# Design review: a minibinder for a YwqK family antitoxin

The target is a toxin-antitoxin system YwqK family antitoxin from a Gemmatimonadota bacterium.

Target sequence: MTRILSLIGVVLVVGCGGPEPRDMETLQDPEPRDMGTLRGVDGLYLNPEEGQPYSGPVFGENNGKRMTGYLRDGKWDGPFESYHENGQLRRRGTYKDGVEDGPVEEYYDNGQVYEKGTYKDGEPCGEWFEGRTVTYDPC

Starting binder: MEKEREEHLKKYIKEQLEYAQKMYEKYKKGEIKAEELGFFANQPPFGGGALLPVRKYLKEAKKIMDPVSLMELEIKILKKLLE

In silico complex, binder last:
Amino acid sequence: MTRILSLIGVVLVVGCGGPEPRDMETLQDPEPRDMGTLRGVDGLYLNPEEGQPYSGPVFGENNGKRMTGYLRDGKWDGPFESYHENGQLRRRGTYKDGVEDGPVEEYYDNGQVYEKGTYKDGEPCGEWFEGRTVTYDPC
Amino acid sequence: MEKEREEHLKKYIKEQLEYAQKMYEKYKKGEIKAEELGFFANQPPFGGGALLPVRKYLKEAKKIMDPVSLMELEIKILKKLLE
């Protein structure tokens, strides 16, 4: 008695236009993931279903304050933004391998600059505004 | 200027304290494990330049402290900063 899987009948799948080697879904940014659905363990954000580090865009909210960002291998990597309760931009920065690296801007809830400058490997560098101009080591 | 910066910093410290206390309460209720505390306490997504020295201190302390003690230390420090 020979069993033949009728998976060939998967042709029922109307989307049988020949897939390109580059799957559109694998090349597109996924929908942002709610951070509340990830597990944080040992400094990594993990996908709870399989326990692997999550990579992709994320969003979150804490006490009415929204944020968006990117994770790569479970760590912050890429642009990051957060917002005040009134919806105005609070902080914009860039992460690399879990630490701030690149330009950063932070604002009061009335849109005035609180601080602005550059991080390198998690350290402030170059010219900063912190209510006054401050000079750190060169980036 | 100086008053506004202080108020902004205190608001940020209060937010970090609230988050830390919320995670600690979840741990005490058994909703998360101890190793999940260390993740949120040491690497919050809401960075603050003024708190960088505190975060660096806690990062070094993480090398020699268990996650529960580290969270308690973080909460203690943040409370002190608000006094």

All structures and binding effects described here are predicted by computation, not measured.

## The first helix

The first design combines E15→K and E35→A in the binder, and the modelled interaction gets weaker. E15, on the first helix, forms salt bridges with the target's K65 and R90. Lysine trades these for a bridge to target E85, probably a poor exchange beside two positive side chains. Alanine at loop position 35 also loosens the contact with target V41. The starting binder remains the working design.

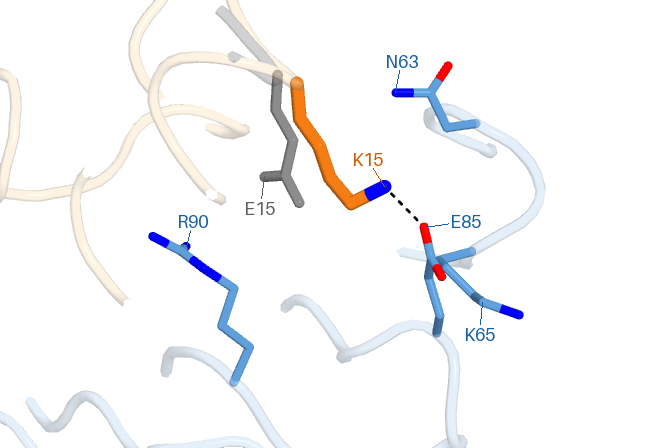
E15→K, with the old side chain gray, the new one orange, and target N63, K65, E85 and R90 blue. In every panel, a dashed line is a polar contact in that particular model; only those that persist from model to model count as bonds in the text.

Pairing R5→Y with E18→Y also weakens the modelled interaction. Binder R5 lies against target Y114, E130 and G131, donating hydrogen bonds to the backbone of the first two. Tyrosine keeps the packing and bonds to target E115, but gives up those backbone bonds. Position 18 loses its hydrogen bond to target N63, so either mutation could be responsible.

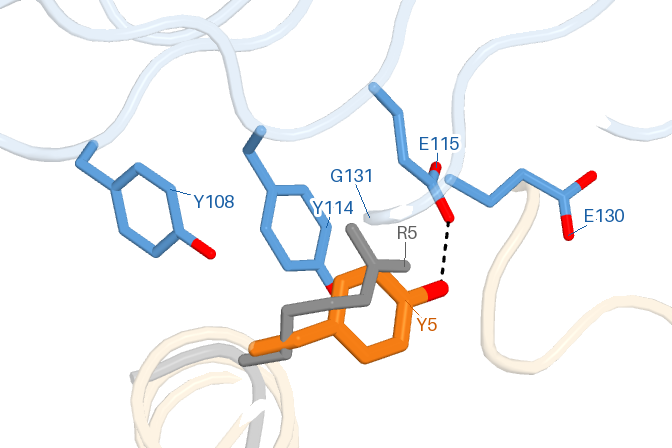
R5→Y beside target Y114, E115, E130 and G131.

With R5→L and L52→F, the modelled interaction becomes much weaker. Leucine's side chain cannot donate hydrogen bonds and only grazes target Y108. On the second helix, F52 keeps the contact with target P124 and adds E123, which makes position 5 the likelier cause.

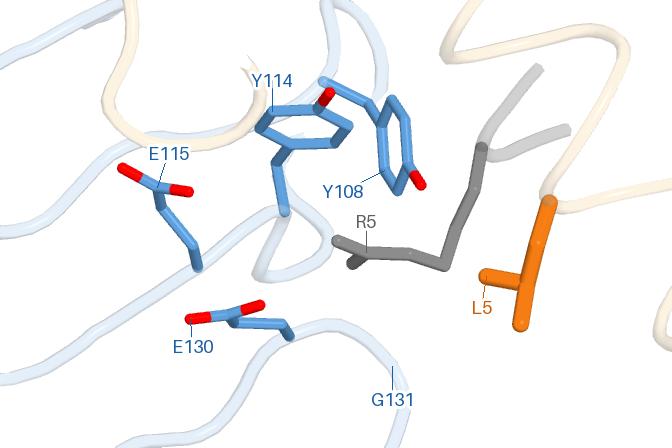
R5→L near target Y108, Y114 and E130.

R5→P together with G48→E gives a weaker modelled interaction. Proline, generally a poor fit within a helix, loses nearly all of arginine's contacts. In the binder's loop, E48 rests on target Y114 but brings its negative charge near target E106. The backbone hydrogen bond from binder G49 to target E115 also disappears. None of these designs is carried forward.

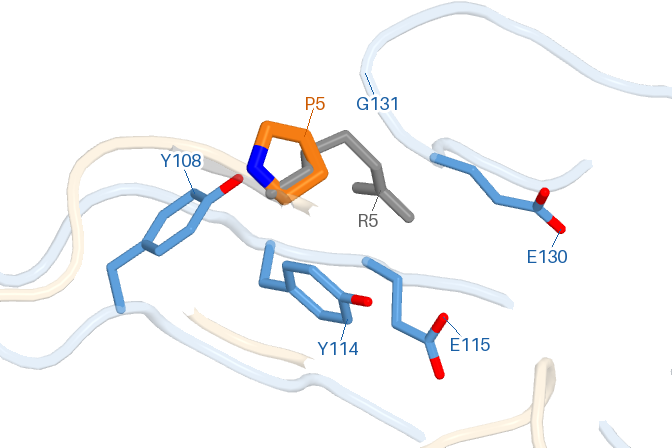
R5→P with target Y108, Y114 and E130.

## The start of the second helix

G49→L, on its own, strengthens the modelled interaction. The backbone still bonds to target E115, and the new side chain now nestles against target E115, Y119, P124, W128 and E130. Leucine probably helps by covering a partly hydrophobic patch that glycine leaves bare. Binder R5 loses a backbone hydrogen bond to target Y108, apparently an affordable cost. L49 enters the working design.

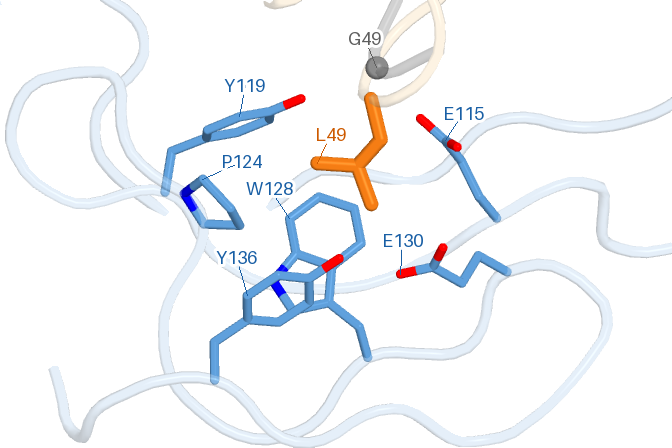
G49→L among target E115, Y119, P124, W128 and E130.

L49→I leaves the modelled interaction about the same. Isoleucine keeps the backbone bond and most of the packing, exchanging target Y119 for Y136, while binder F46 gains contacts with target F80 and R91. The patch seems to accept either branched hydrophobic shape. Leucine stays.

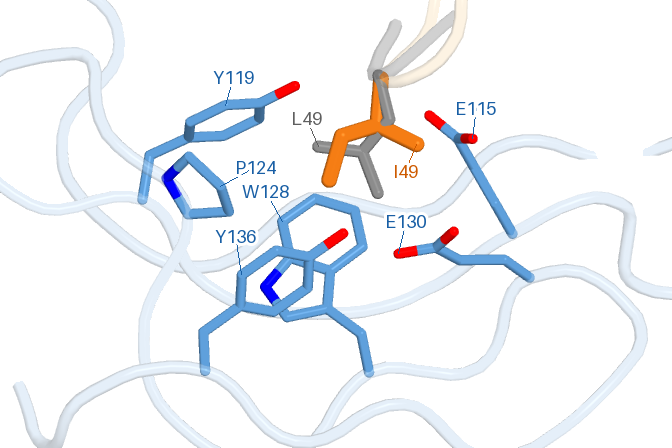
L49→I among target Y119, P124, W128 and Y136.

## Loop and helix positions around the interface

After L37→F, the modelled interaction is essentially unchanged. Neither side chain at this loop position holds a lasting contact with the target. Nearby, binder E35 gains a backbone hydrogen bond with target D42, while binder E36 leaves target R39. The mutation is not kept.

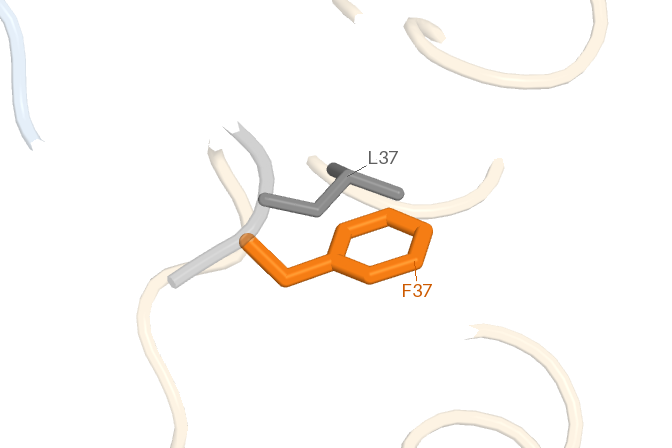
L37→F, with no target residue close enough to draw.

E18→I and E35→R together make little difference to the modelled interaction. Isoleucine forfeits the hydrogen bond to target N63, while arginine lies against target V41 and forms a salt bridge with D42. The loss and gain may cancel, or both may be minor. The working design keeps both glutamates.

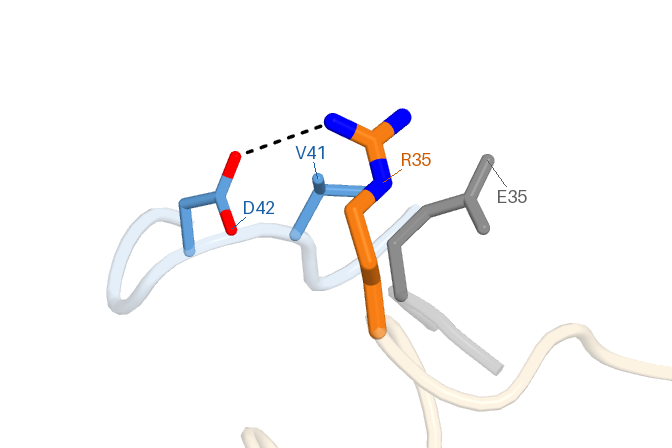
E35→R beside target V41 and D42.

With E4→I, near the start of the first helix, the modelled interaction holds steady. Both side chains lean on target Y108, so extra hydrophobicity appears to offer nothing here. E4 remains.

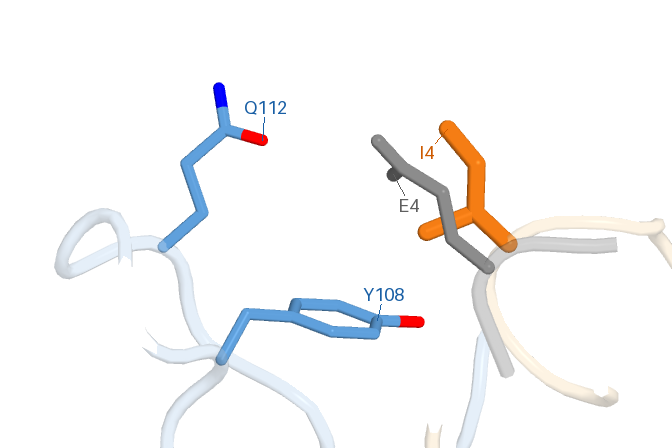
E4→I near target Y108 and Q112.

L49→I returns alongside K62→A, and the modelled interaction is about as strong as before. Isoleucine again reaches target P124, W128, E130 and Y136. K62, farther along the second helix, only brushes target D42 and G43 at this stage, so alanine has little to lose. Neither mutation is adopted.

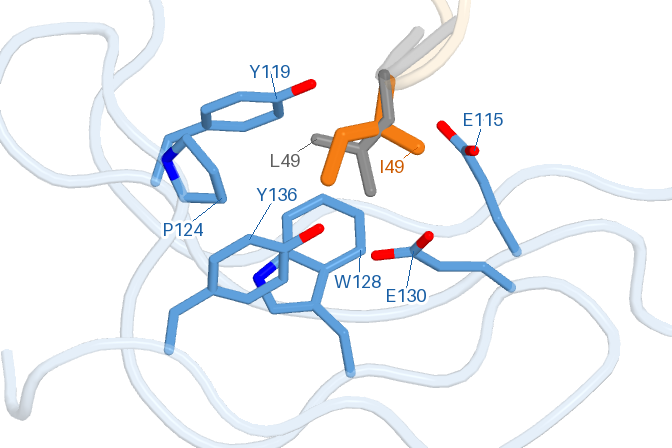
L49→I with target P124, W128, E130 and Y136.

The loop mutation N42→D produces no clear change in the modelled interaction. Asparagine has no stable partner, and aspartate only skims target G43 and W76. New polar contacts appear elsewhere, including a salt bridge from binder E36 to target R39, and the contacts do not explain why these bring no gain. N42 is retained.

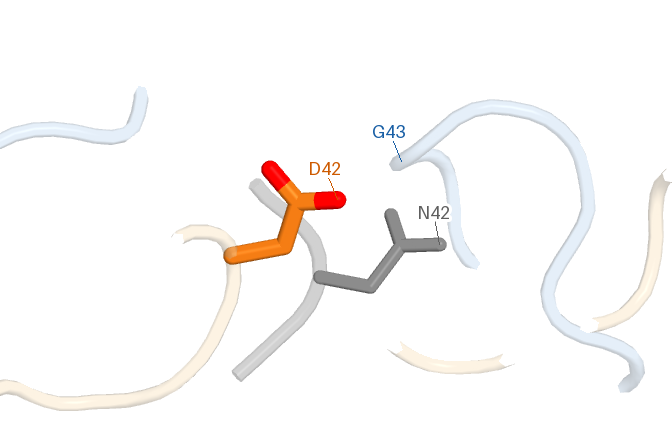
N42→D near target G43, with the old binder laid onto the new pose.

## The two helices and the glycine-rich loop

Combining Y12→A with G48→E makes the modelled interaction stronger. Y12, on the first helix, lies against target R90 and E106 and hydrogen-bonds to the latter. Alanine largely vacates that site, and binder E48 forms a salt bridge with R90 while touching E106 despite their like charges. Binder G47 and R55 also gain hydrogen bonds to target Y119.

Removing the tyrosine may let E48 reach R90, since that bridge is absent from the earlier design with E48, Y12 and P5. Neither mutation is tested alone, however, so the credit belongs to the pair. Both join L49 in the working design.

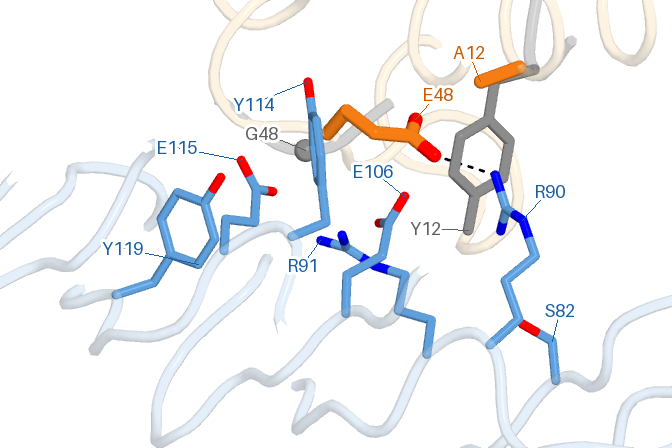
G48→E and Y12→A around target R90, R91, E106 and Y119.

The modelled interaction of the next design, R5→Y with K62→M, is weaker. Tyrosine again preserves the packing but loses arginine's bonds to the backbone of target Y114 and E130. In the working design, K62 now forms a salt bridge with target D42, which methionine replaces with a contact on target G43. Both losses may contribute.

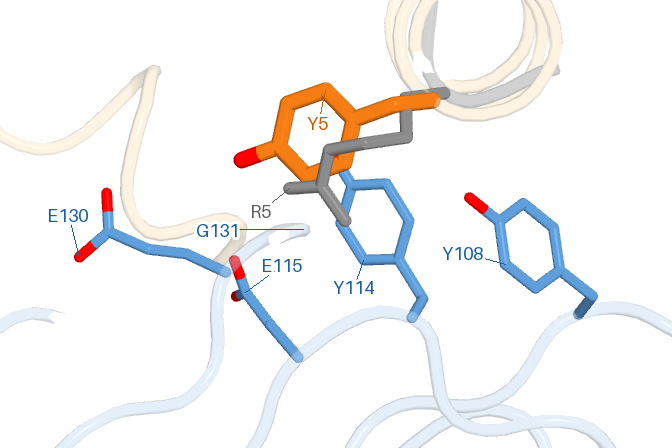
R5→Y against target Y108, Y114, E130 and G131.

E48→Y plus K56→Y weakens the modelled interaction sharply. Y48 still touches target R90 and E106 but has no charge to pair with the arginine. On the second helix, Y56 abandons the salt bridge to target E123 and makes only glancing contacts. Binder R5 also slips off target E130 and G131. New salt bridges elsewhere apparently cannot compensate.

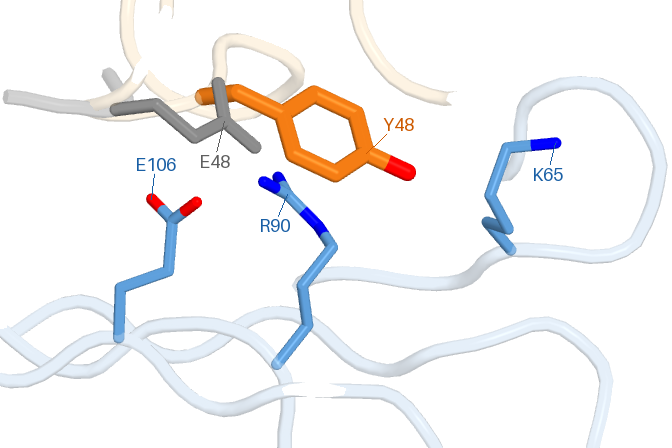
E48→Y near target K65, R90 and E106, with the old binder laid onto the new pose.

R5→F and L9→K, both on the first helix, yield a weaker modelled interaction. Phenylalanine covers the same target residues as arginine but cannot bond to the backbone of Y114 and E130, and binder R55 loses its bond to target Y119. Position 9 scarcely reaches the target with either side chain. This points toward position 5, although an effect of K9 on the binder's fold is possible.

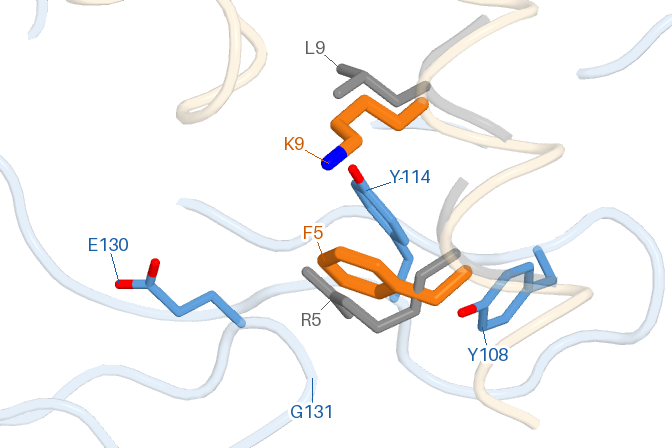
R5→F and L9→K beside target Y108, Y114, E130 and G131.

With P44→Q and L49→P, the modelled interaction gets far weaker. Binder P44 sits against the aromatic rings of target W76, F80 and Y95, where glutamine finds no lasting hold. Proline at 49 lacks a backbone NH and loses the hydrogen bond to target E115, along with much of leucine's packing. The binder shifts on the target, and its E48 parts from target R90. The working design stands.

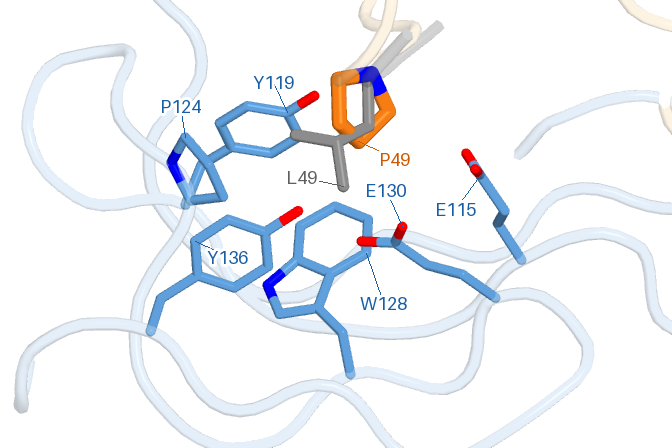
L49→P among target E115, Y119, P124 and W128.

## The whole interface

The best design carries Y12→A, G48→E and G49→L. Its modelled interaction is stronger than the starting binder's, and its interface is predicted with confidence.

Final binder: MEKEREEHLKKAIKEQLEYAQKMYEKYKKGEIKAEELGFFANQPPFGELALLPVRKYLKEAKKIMDPVSLMELEIKILKKLLE

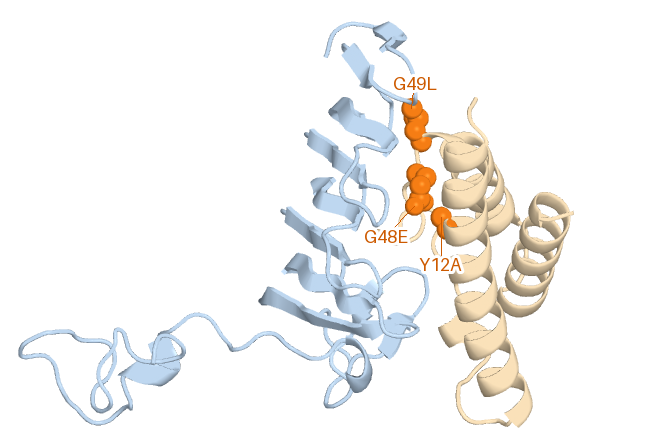
The final complex, with the target pale blue, the binder pale orange, and side chains that differ from the start as orange spheres.

The predictions most clearly favor a branched hydrophobic residue at binder position 49, either leucine or isoleucine, covering target P124 and W128 while its backbone bonds to E115. They also favor glutamate at 48, facing target R90, in combination with alanine at 12.

Evidence for the other positions comes from paired mutations and is less certain. It supports arginine at 5 for bonding to the target's backbone, glutamate at 15 for target K65 and R90, proline at 44 for the aromatic cluster, and lysine at 56 for target E123. The substitutions at 4, 37 and 42 make little predicted difference.

On these predictions, the changes to avoid are replacing R5 with a side chain that cannot make its hydrogen bonds, reversing the charge at 15, neutralizing 48 and 56 together, and combining the loss of P44 with proline at 49.